Q: The target is the bacterial restriction system protein Mrr-like N-terminal domain-containing protein: MNSKPNRITESKIGIAALRIMASRPSGEATVHRIKKEMPNYVNLTSEDREQSETRPNEEMWEQQVRNLKSHAATEGNIFCEGFADTPRKGVYKITTAGRSHLRGMGY

The starting nanobody, numbered sequentially, is: EVQLVESGGGLVQAGGSLRLSCAASGRTFSIYGMGWFRQAPGKERTFVARIILTSGRTYYADSVKGRFTISRDNAKNTVYLQMNSLKPEDTAIYYCAAKGFGGPFSTTYYWGQGTQVTVSS

Co-folded model of the target and the binder:
Amino acid sequence: MNSKPNRITESKIGIAALRIMASRPSGEATVHRIKKEMPNYVNLTSEDREQSETRPNEEMWEQQVRNLKSHAATEGNIFCEGFADTPRKGVYKITTAGRSHLRGMGY
Amino acid sequence: EVQLVESGGGLVQAGGSLRLSCAASGRTFSIYGMGWFRQAPGKERTFVARIILTSGRTYYADSVKGRFTISRDNAKNTVYLQMNSLKPEDTAIYYCAAKGFGGPFSTTYYWGQGTQVTVSS
């Protein structure tokens, strides 16, 4: 009896993205690398792995990774909160504030 | 430990302009972002604009894009909200908000007391 999708939240995807960035010596990660490494940082359900309705070559959780940037002006989003930045197209970089936020979460 | 004081609110006719200021004092070195929220009567406080002080990146709510501009002075202790093409739905109490380091491993918000903006038709 499921009245709503059993899918990972954009918030959890955002935190995992910060952890992936932090794992890089430069603090930078391409969107491609974030997607490639994401399954190592979060538990993805079968609902998360369903084909994206708008991008047939992608799974729904990959759309959530894209949504991080497209929703950058939303309060709570890692970019709007100042935890990450985009130094150039397709690349995300964790900030000092992002690192402090991760530490406060125990990472 | 950080105090924020807003100014520049008032009554303005629709289509007009107003400039809000927010001056920060205290532990301002801990602040990495500053911005504005607003609260209309009977509604929840909502995001308006933010500038990230280290990068200069700005973010705007969809309802104000193209009309409002957030900026900072060279001393980095004051931010401004230039509000153009004002509409009656912009009527609200506008709160300055700052994001800073609240401790060794935390981030937090600091809030001003708010300034009233009233846009008459």
């Amino acid at each position: 009896m499921n009245s709503k999708p059993n899918r990972i939240t954009e918030s959890k995807i955002g935190i995992a993205a910060l952890r992936i960035m932090a794992s890089r010596p430069s603090g930078e990660a391409t969107v491609h690398r974030i997607k490639k490494e994401m399954p190592n940082y979060v538990n993805l359900t079968s609902e998360d792995r369903e084909q994206s309705e708008t991008r047939p070559n992608e799974e729904m959780w990959e759309q959530q990774v894209r949504n991080l940037k497209s929703h950058a002006a939303t309060e709570g989003n890692i970019f709007c909160e100042g935890f990450a930045d985009t130094p150039r197209k397709g690349v995300y970089k964790i900030t000092t504030a992002g690192r402090s936020h991760l530490r406060g979460m125990g990472y | 430990e950080v105090q924020l004081v807003e100014s520049g609110g008032g009554l303005v006719q629709a289509g007009g302009s107003l400039r809000l200021s927010c001056a920060a004092s205290g532990r301002t070195f801990s602040i990495y972002g500053m911005g504005w929220f607003r609260q209309a009567p009977g509604k929840e406080r909502t995001f308006v604009a933010r500038i990230i002080l280290t990068s200069g990146r700005t973010y705007y709510a969809d309802s104000v894009k193209g009309r409002f501009t957030i900026s900072r002075d060279n001393a980095k202790n004051t931010v401004y909200l230039q509000m153009n093409s004002l509409k009656p739905e912009d009527t609200a109490i506008y709160y300055c908000a700052a994001k800073g380091f609240g401790g060794p491993f935390s981030t937090t918000y600091y809030w001003g007391q708010g300034t009233q903006v009233t846009v008459s038709s």

A: All structures and binding outcomes here are computed predictions, not measurements.

Q: What does R50S/R57N/F101I do?

A: Predicted binding is greatly reduced. The mutations remove the CDR2 arginines that form salt bridges with target Glu81 and Asp85, and shrink a CDR3 side chain resting on target Thr96, Ala97 and Ser100. No reliable pose emerges, and the blame cannot be apportioned.

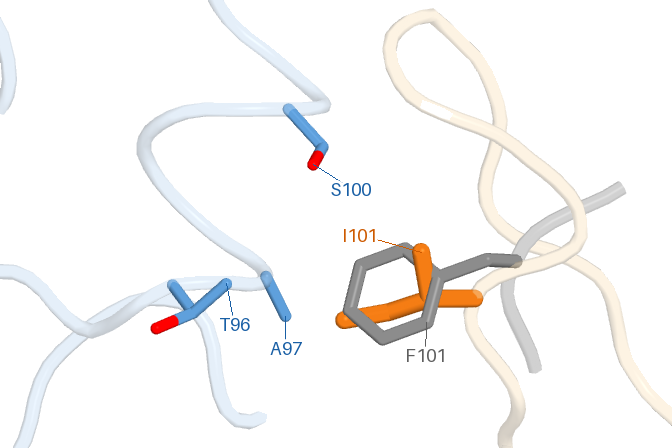
F101I beside target Thr96, Ala97 and Ser100, with the old side chain gray, the new one orange and target residues blue. The close-ups each come from a single predicted structure, whose polar contacts are dashed; the description keeps to bonds found in a majority of the models.

Q: And F105K, in CDR3?

A: Predicted affinity falls sharply. Binder Phe105 lies against target Arg103 and makes a backbone hydrogen bond with target Gly104. Lysine might be repelled by that arginine, but the variant's placement is too uncertain to tell.

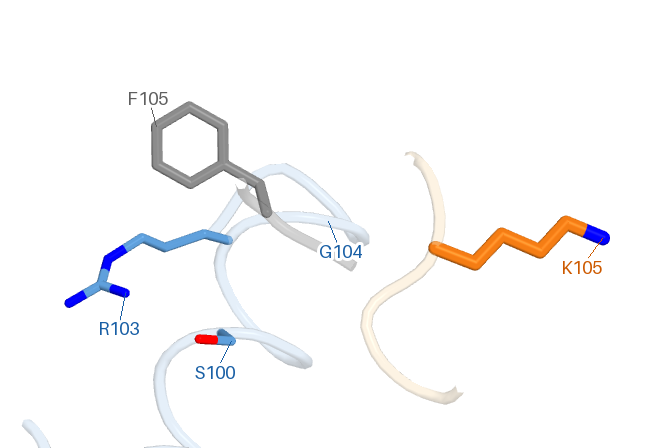
F105K laid onto the earlier pose, near target Ser100, Arg103 and Gly104.

Q: How about P104D, next door?

A: It is predicted to weaken binding severely. Binder Pro104 has no lasting target contact, yet the variant lacks a dependable pose. Proline restricts the backbone, so it may help shape this version of CDR3.

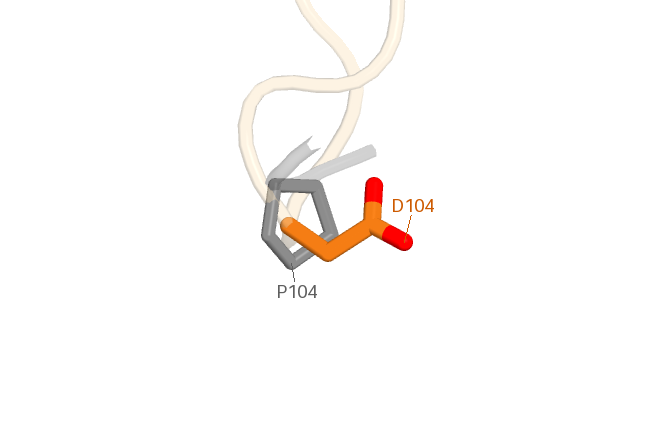
P104D, with no target residue close enough to draw.

Q: What happens with F101I/P104D/S106G?

A: It outperforms the start in silico and becomes the incumbent. Binder Ile101 keeps phenylalanine's contacts, and Asp104 stays clear of the target. Where binder Ser106 only grazed target Ser100, Gly106 hydrogen-bonds to it through the backbone. Binder Thr107 now meets target His101, while Phe105 loses its bond to target Gly104. Glycine's flexibility may let the loop resettle, though no mutation can take sole credit.

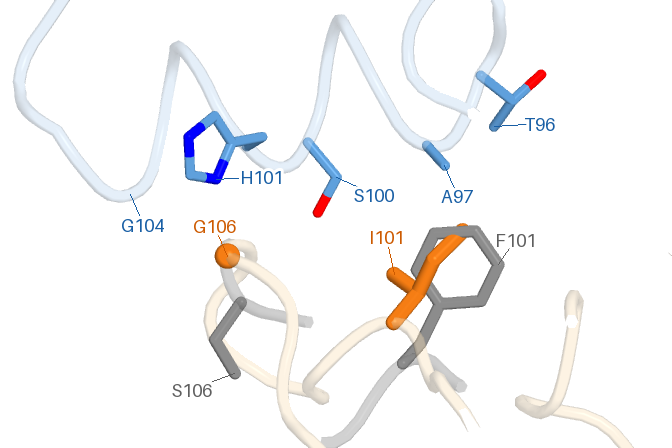
F101I and S106G with target Thr96, Ala97, Ser100, His101 and Gly104.

Q: What does I52V/F105Y/Y109H do to that incumbent?

A: Predicted affinity drops steeply. Binder residue 52 still sits against target Gly82, residue 105 still leans on target Arg103, and residue 109 still brushes target Glu81. The contacts do not explain the loss.

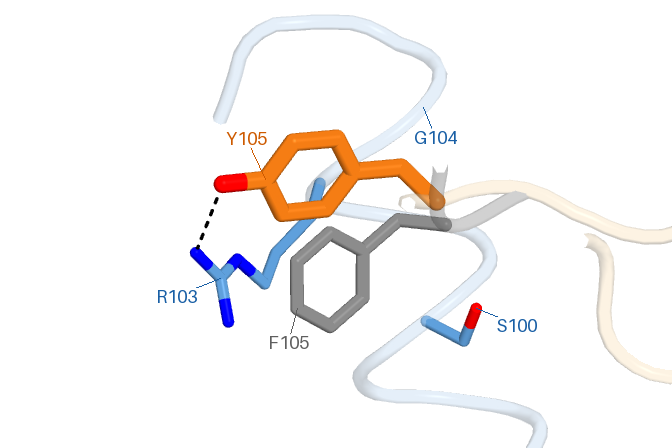
F105Y near target Ser100, Arg103 and Gly104.

Q: And F105K on this background?

A: Predicted binding is improved, so Lys105 is carried forward. It gives up the ring's contact with target Arg103 and only skims target Gly104, while binder Gly106 loses its backbone-to-backbone bond with target Ser100. Those losses do not explain a gain. The same mutation hurt the starting design, so its effect appears to depend on the surrounding loop.

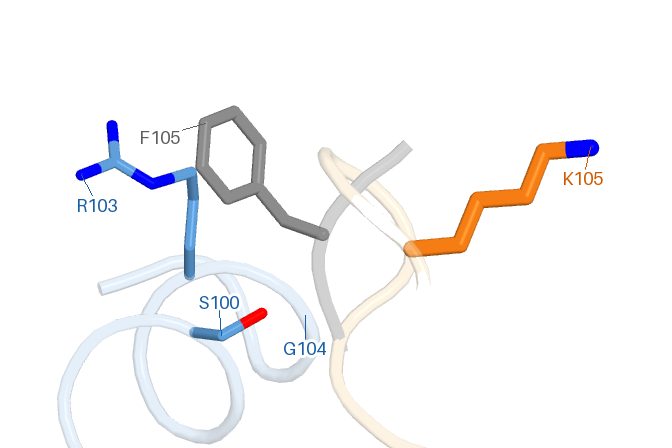
F105K beside target Ser100, Arg103 and Gly104.

Q: Back in CDR2, how does S55G fare?

A: It underperforms the incumbent badly in silico. Binder Ser55 has only a glancing contact with target Asp85, but with glycine the complex cannot be placed reliably. The extra flexibility may unsettle the loop.

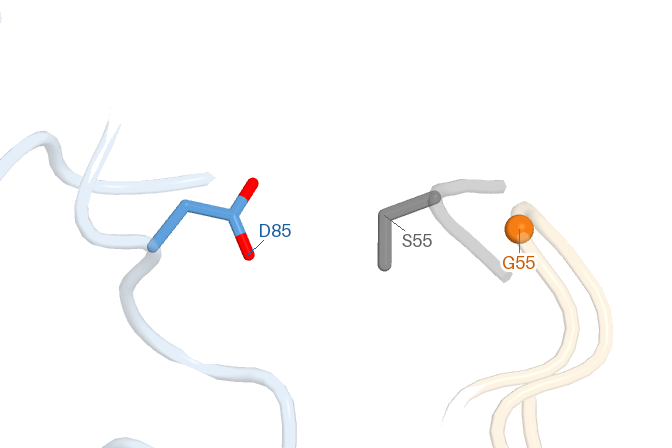
S55G near target Asp85.

Q: And S55T?

A: Predicted binding is reduced, though less than with glycine. Threonine keeps the hydroxyl and the faint contact with target Asp85. Its branched side chain may suit the loop less well than serine.

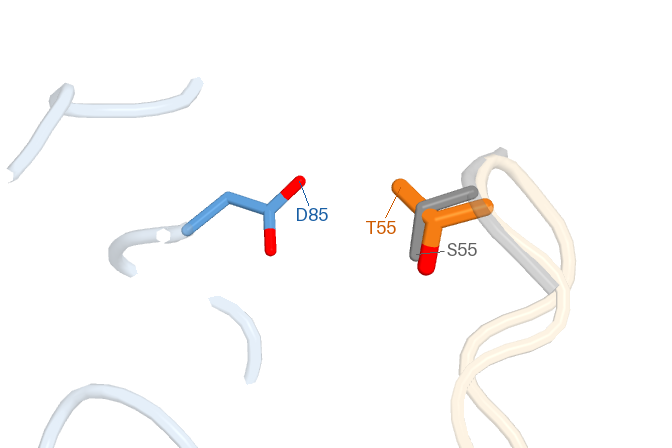
S55T near target Asp85.

Q: What about I52V alone?

A: This is predicted to weaken binding greatly. Isoleucine in CDR2 covers target Gly82, which has no side chain to reach back. Valine is a carbon shorter and may fill that space poorly, although no trustworthy pose confirms it. This mutation could account for the loss with I52V/F105Y/Y109H.

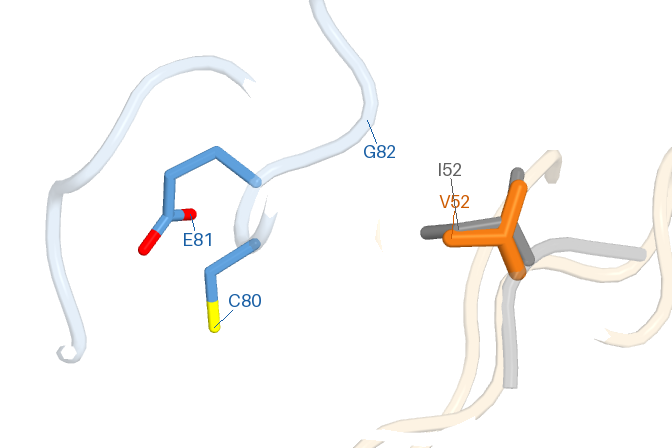
I52V with target Cys80, Glu81 and Gly82.

Q: How does Y109T, in CDR3, compare?

A: Predicted affinity rises, and this becomes the incumbent. Binder Tyr109 hydrogen-bonds to target Glu81 in the previous design, whereas threonine makes no persistent contact. Binder Gly106 also loses its remaining bond to target Ser100. The contacts leave the gain unexplained, but suggest these bonds are dispensable.

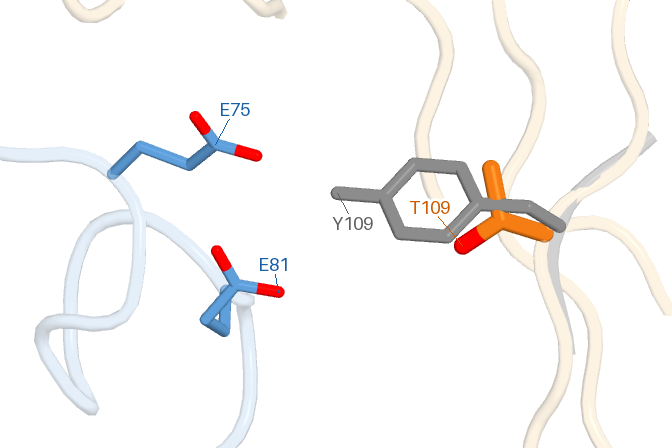
Y109T with target Glu75 and Glu81.

Q: What does G106D do?

A: It underperforms in silico. Like glycine, aspartate only brushes target Ser100 and Gly104. It adds charge without gaining a partner and may restrict the bend of CDR3.

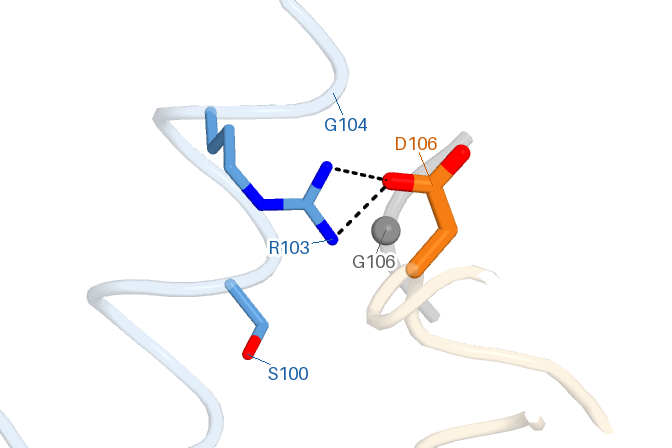
G106D near target Ser100, Arg103 and Gly104.

Q: And K99S?

A: Predicted binding is drastically reduced. Lys99 in CDR3 lies along target Glu81 and forms a salt bridge with it. Serine has neither the reach nor the charge, which probably explains why no convincing pose remains.

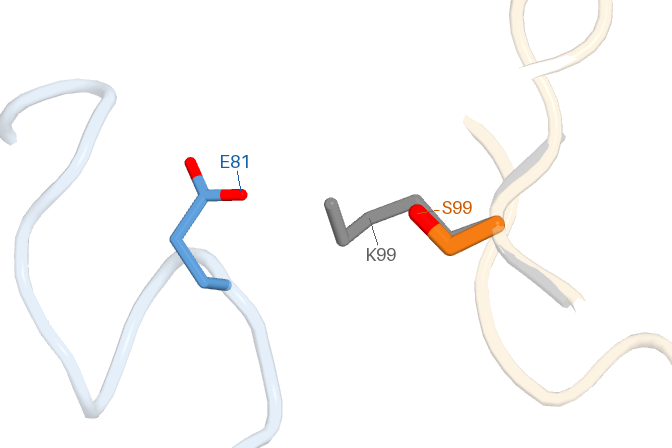
K99S laid onto the earlier pose, with target Glu81.

Q: What follows from R50Y/Y59T/G106Y?

A: Predicted affinity falls a long way, and the nanobody docks differently. Binder Tyr50 keeps arginine's hydrogen bond to the target's Cys80 backbone but meets target Glu81 without a salt bridge. Binder Thr59 loses tyrosine's whole patch of target Ala72, Ala73, Phe79 and Cys80. Binder Tyr106 lands elsewhere, on target Lys69, Arg88 and Lys89. These new contacts apparently cannot replace the old, though the three effects are inseparable.

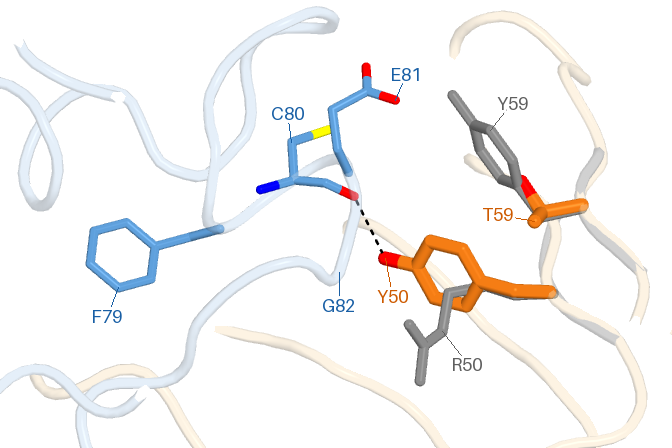
R50Y and Y59T with target Phe79, Cys80, Glu81 and Gly82, the old binder laid onto the new pose.

Q: How about S55Y/R57S/Y59F?

A: The combination is predicted to weaken binding. Binder Tyr55 gains packing against target Asp85 and Thr95, and Gly106 regains a bond to target Ser100. However, binder Ser57 loses arginine's salt bridge with target Asp85 and its hydrogen bond to the Thr86 backbone. Binder Phe59 keeps tyrosine's packing but lacks the hydroxyl that bonds to the target's Phe79 backbone. The lost polar links plausibly outweigh the gains.

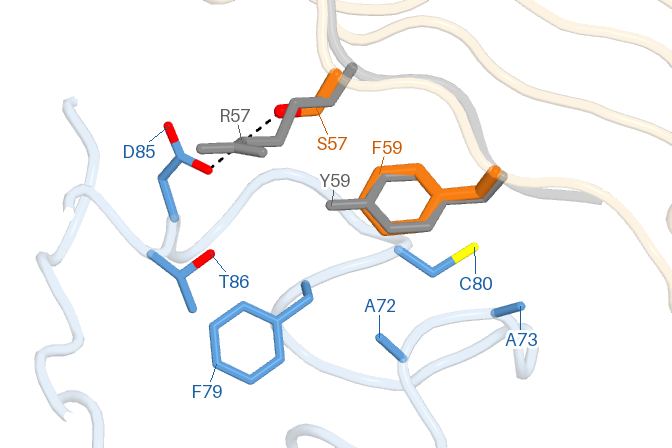
Y59F and R57S with target Ala72, Ala73, Phe79, Cys80, Asp85 and Thr86.

Q: And Y32R/K99S/D104N?

A: It trails the incumbent by a wide margin in silico, with no credible pose. The mutations replace a CDR1 ring resting on target Gly82 and Ala97, remove the lysine's salt bridge with target Glu81, and alter a residue that hardly reaches target Gly104. K99S alone already causes a large loss, so this says little about the others.

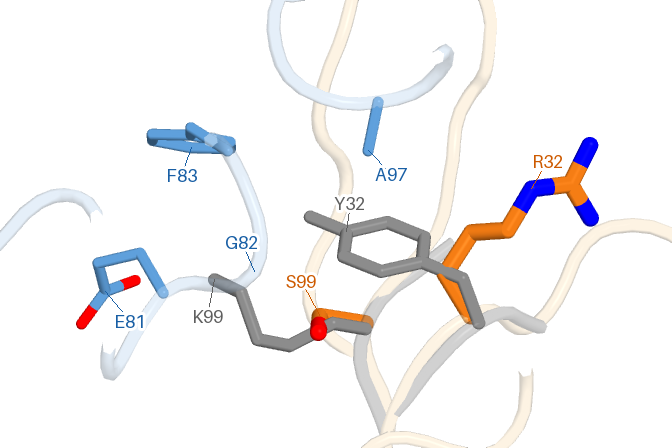
Y32R and K99S laid onto the earlier pose, with target Glu81, Gly82, Phe83 and Ala97.

Q: What does S55W/Y59M/K99Y give?

A: Predicted binding is much reduced, and the pose is unresolved. Tryptophan adds bulk near target Asp85, methionine lacks the ring and hydroxyl that engage target Phe79, and tyrosine cannot form a salt bridge with target Glu81. Any of these could contribute.

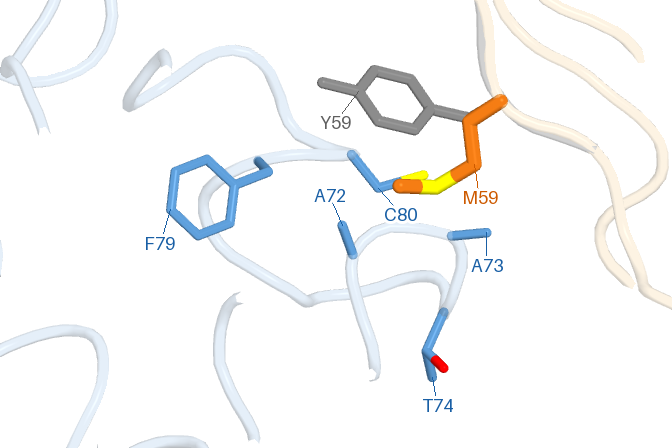
Y59M laid onto the earlier pose, with target Ala72, Ala73, Thr74, Phe79 and Cys80.

Q: How does G106W fare?

A: Predicted affinity falls. Tryptophan presses on target Gly104, which glycine only grazes, and binder Lys105 gains a backbone hydrogen bond to target Ser100. But binder Ile101 loses contact with target Ala97. As with aspartate, adding a side chain may disturb how the loop sits.

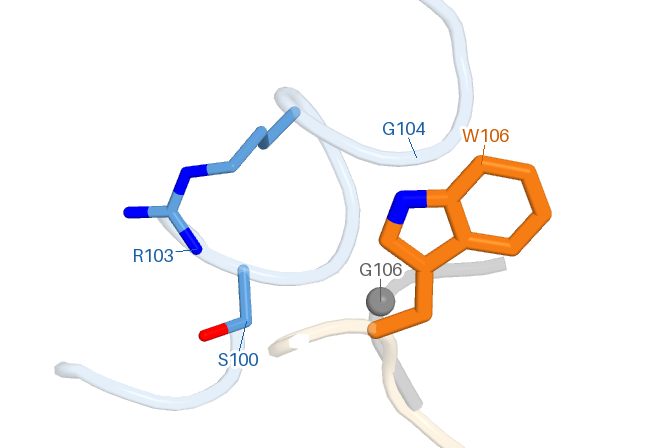
G106W beside target Ser100, Arg103 and Gly104.

Q: What about Y32R alone?

A: It is predicted to weaken binding markedly, leaving no well-defined pose. Binder Tyr32 lays its ring over target Gly82 and Ala97. These small, uncharged residues probably suit a flat ring better than a flexible, charged arginine.

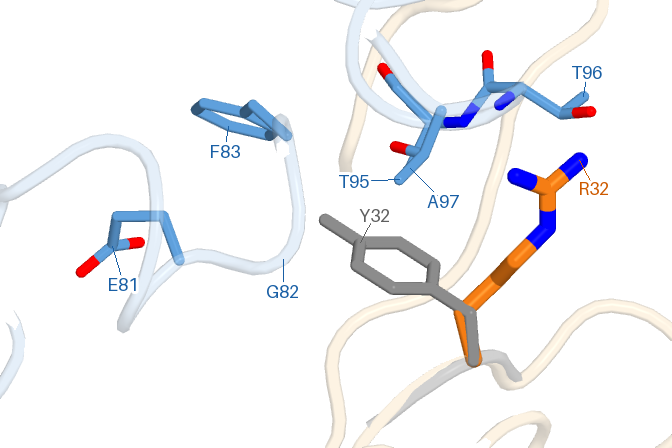
Y32R laid onto the earlier pose, with target Glu81, Gly82, Phe83, Thr95, Thr96 and Ala97.

Q: And D104R?

A: Predicted binding is essentially unchanged, so the incumbent stays. Both residues barely reach target Gly104, although binder Gly106 regains a hydrogen bond to target Ser100. Charge seems to matter little at this peripheral position.

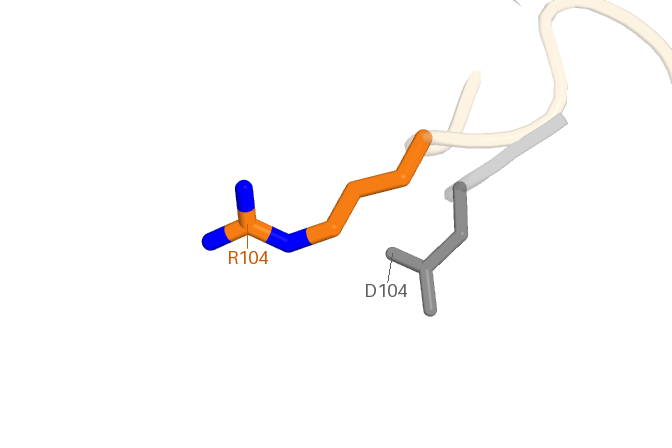
D104R, with no target residue near enough to draw.

Q: Which design is best overall?

A: The one carrying F101I/P104D/F105K/S106G/Y109T, all in CDR3. It far outperforms the start in silico, and its interface is modelled with confidence. Its sequence is: EVQLVESGGGLVQAGGSLRLSCAASGRTFSIYGMGWFRQAPGKERTFVARIILTSGRTYYADSVKGRFTISRDNAKNTVYLQMNSLKPEDTAIYYCAAKGIGGDKGTTTYWGQGTQVTVSS

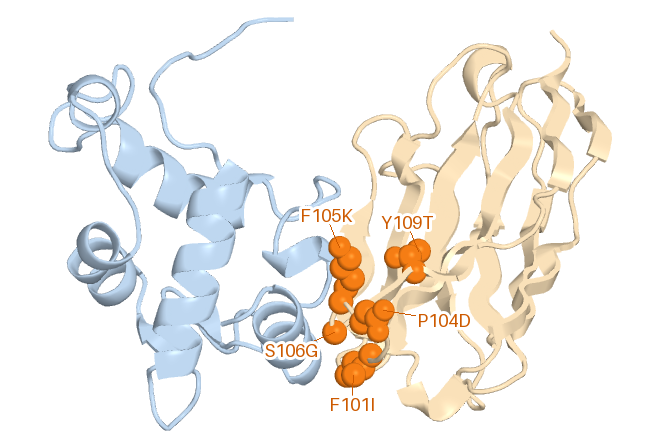
The final complex, with the target pale blue, the binder pale orange and side chains that differ from the start as orange spheres.

Q: What does this target want from a binder?

A: The predictions favor long, positive side chains facing its acidic residues: binder Arg50 and Lys99 at target Glu81, and Arg57 at target Asp85. Only Lys99 is tested alone. They also favor shape-matched packing, with binder Tyr32 over target Gly82 and Ala97, Ile52 on Gly82, and Tyr59 across Ala72, Ala73, Phe79 and Cys80, its hydroxyl bonding to the backbone.

The framework's Phe37 and Phe47, never mutated, rest on target Glu75. In CDR3, Ile101 and Thr107 meet the target helix at Thr96, Ala97 and His101. The preferred loop has Lys105, Gly106 and Thr109, and accepts either charge at 104.

The predictions argue against removing the salt bridges, shortening binder Ile52, putting arginine at 32, replacing Ser55 or enlarging Gly106. Extra contacts do not guarantee better predicted binding, and a CDR3 mutation needs judging within the loop that carries it.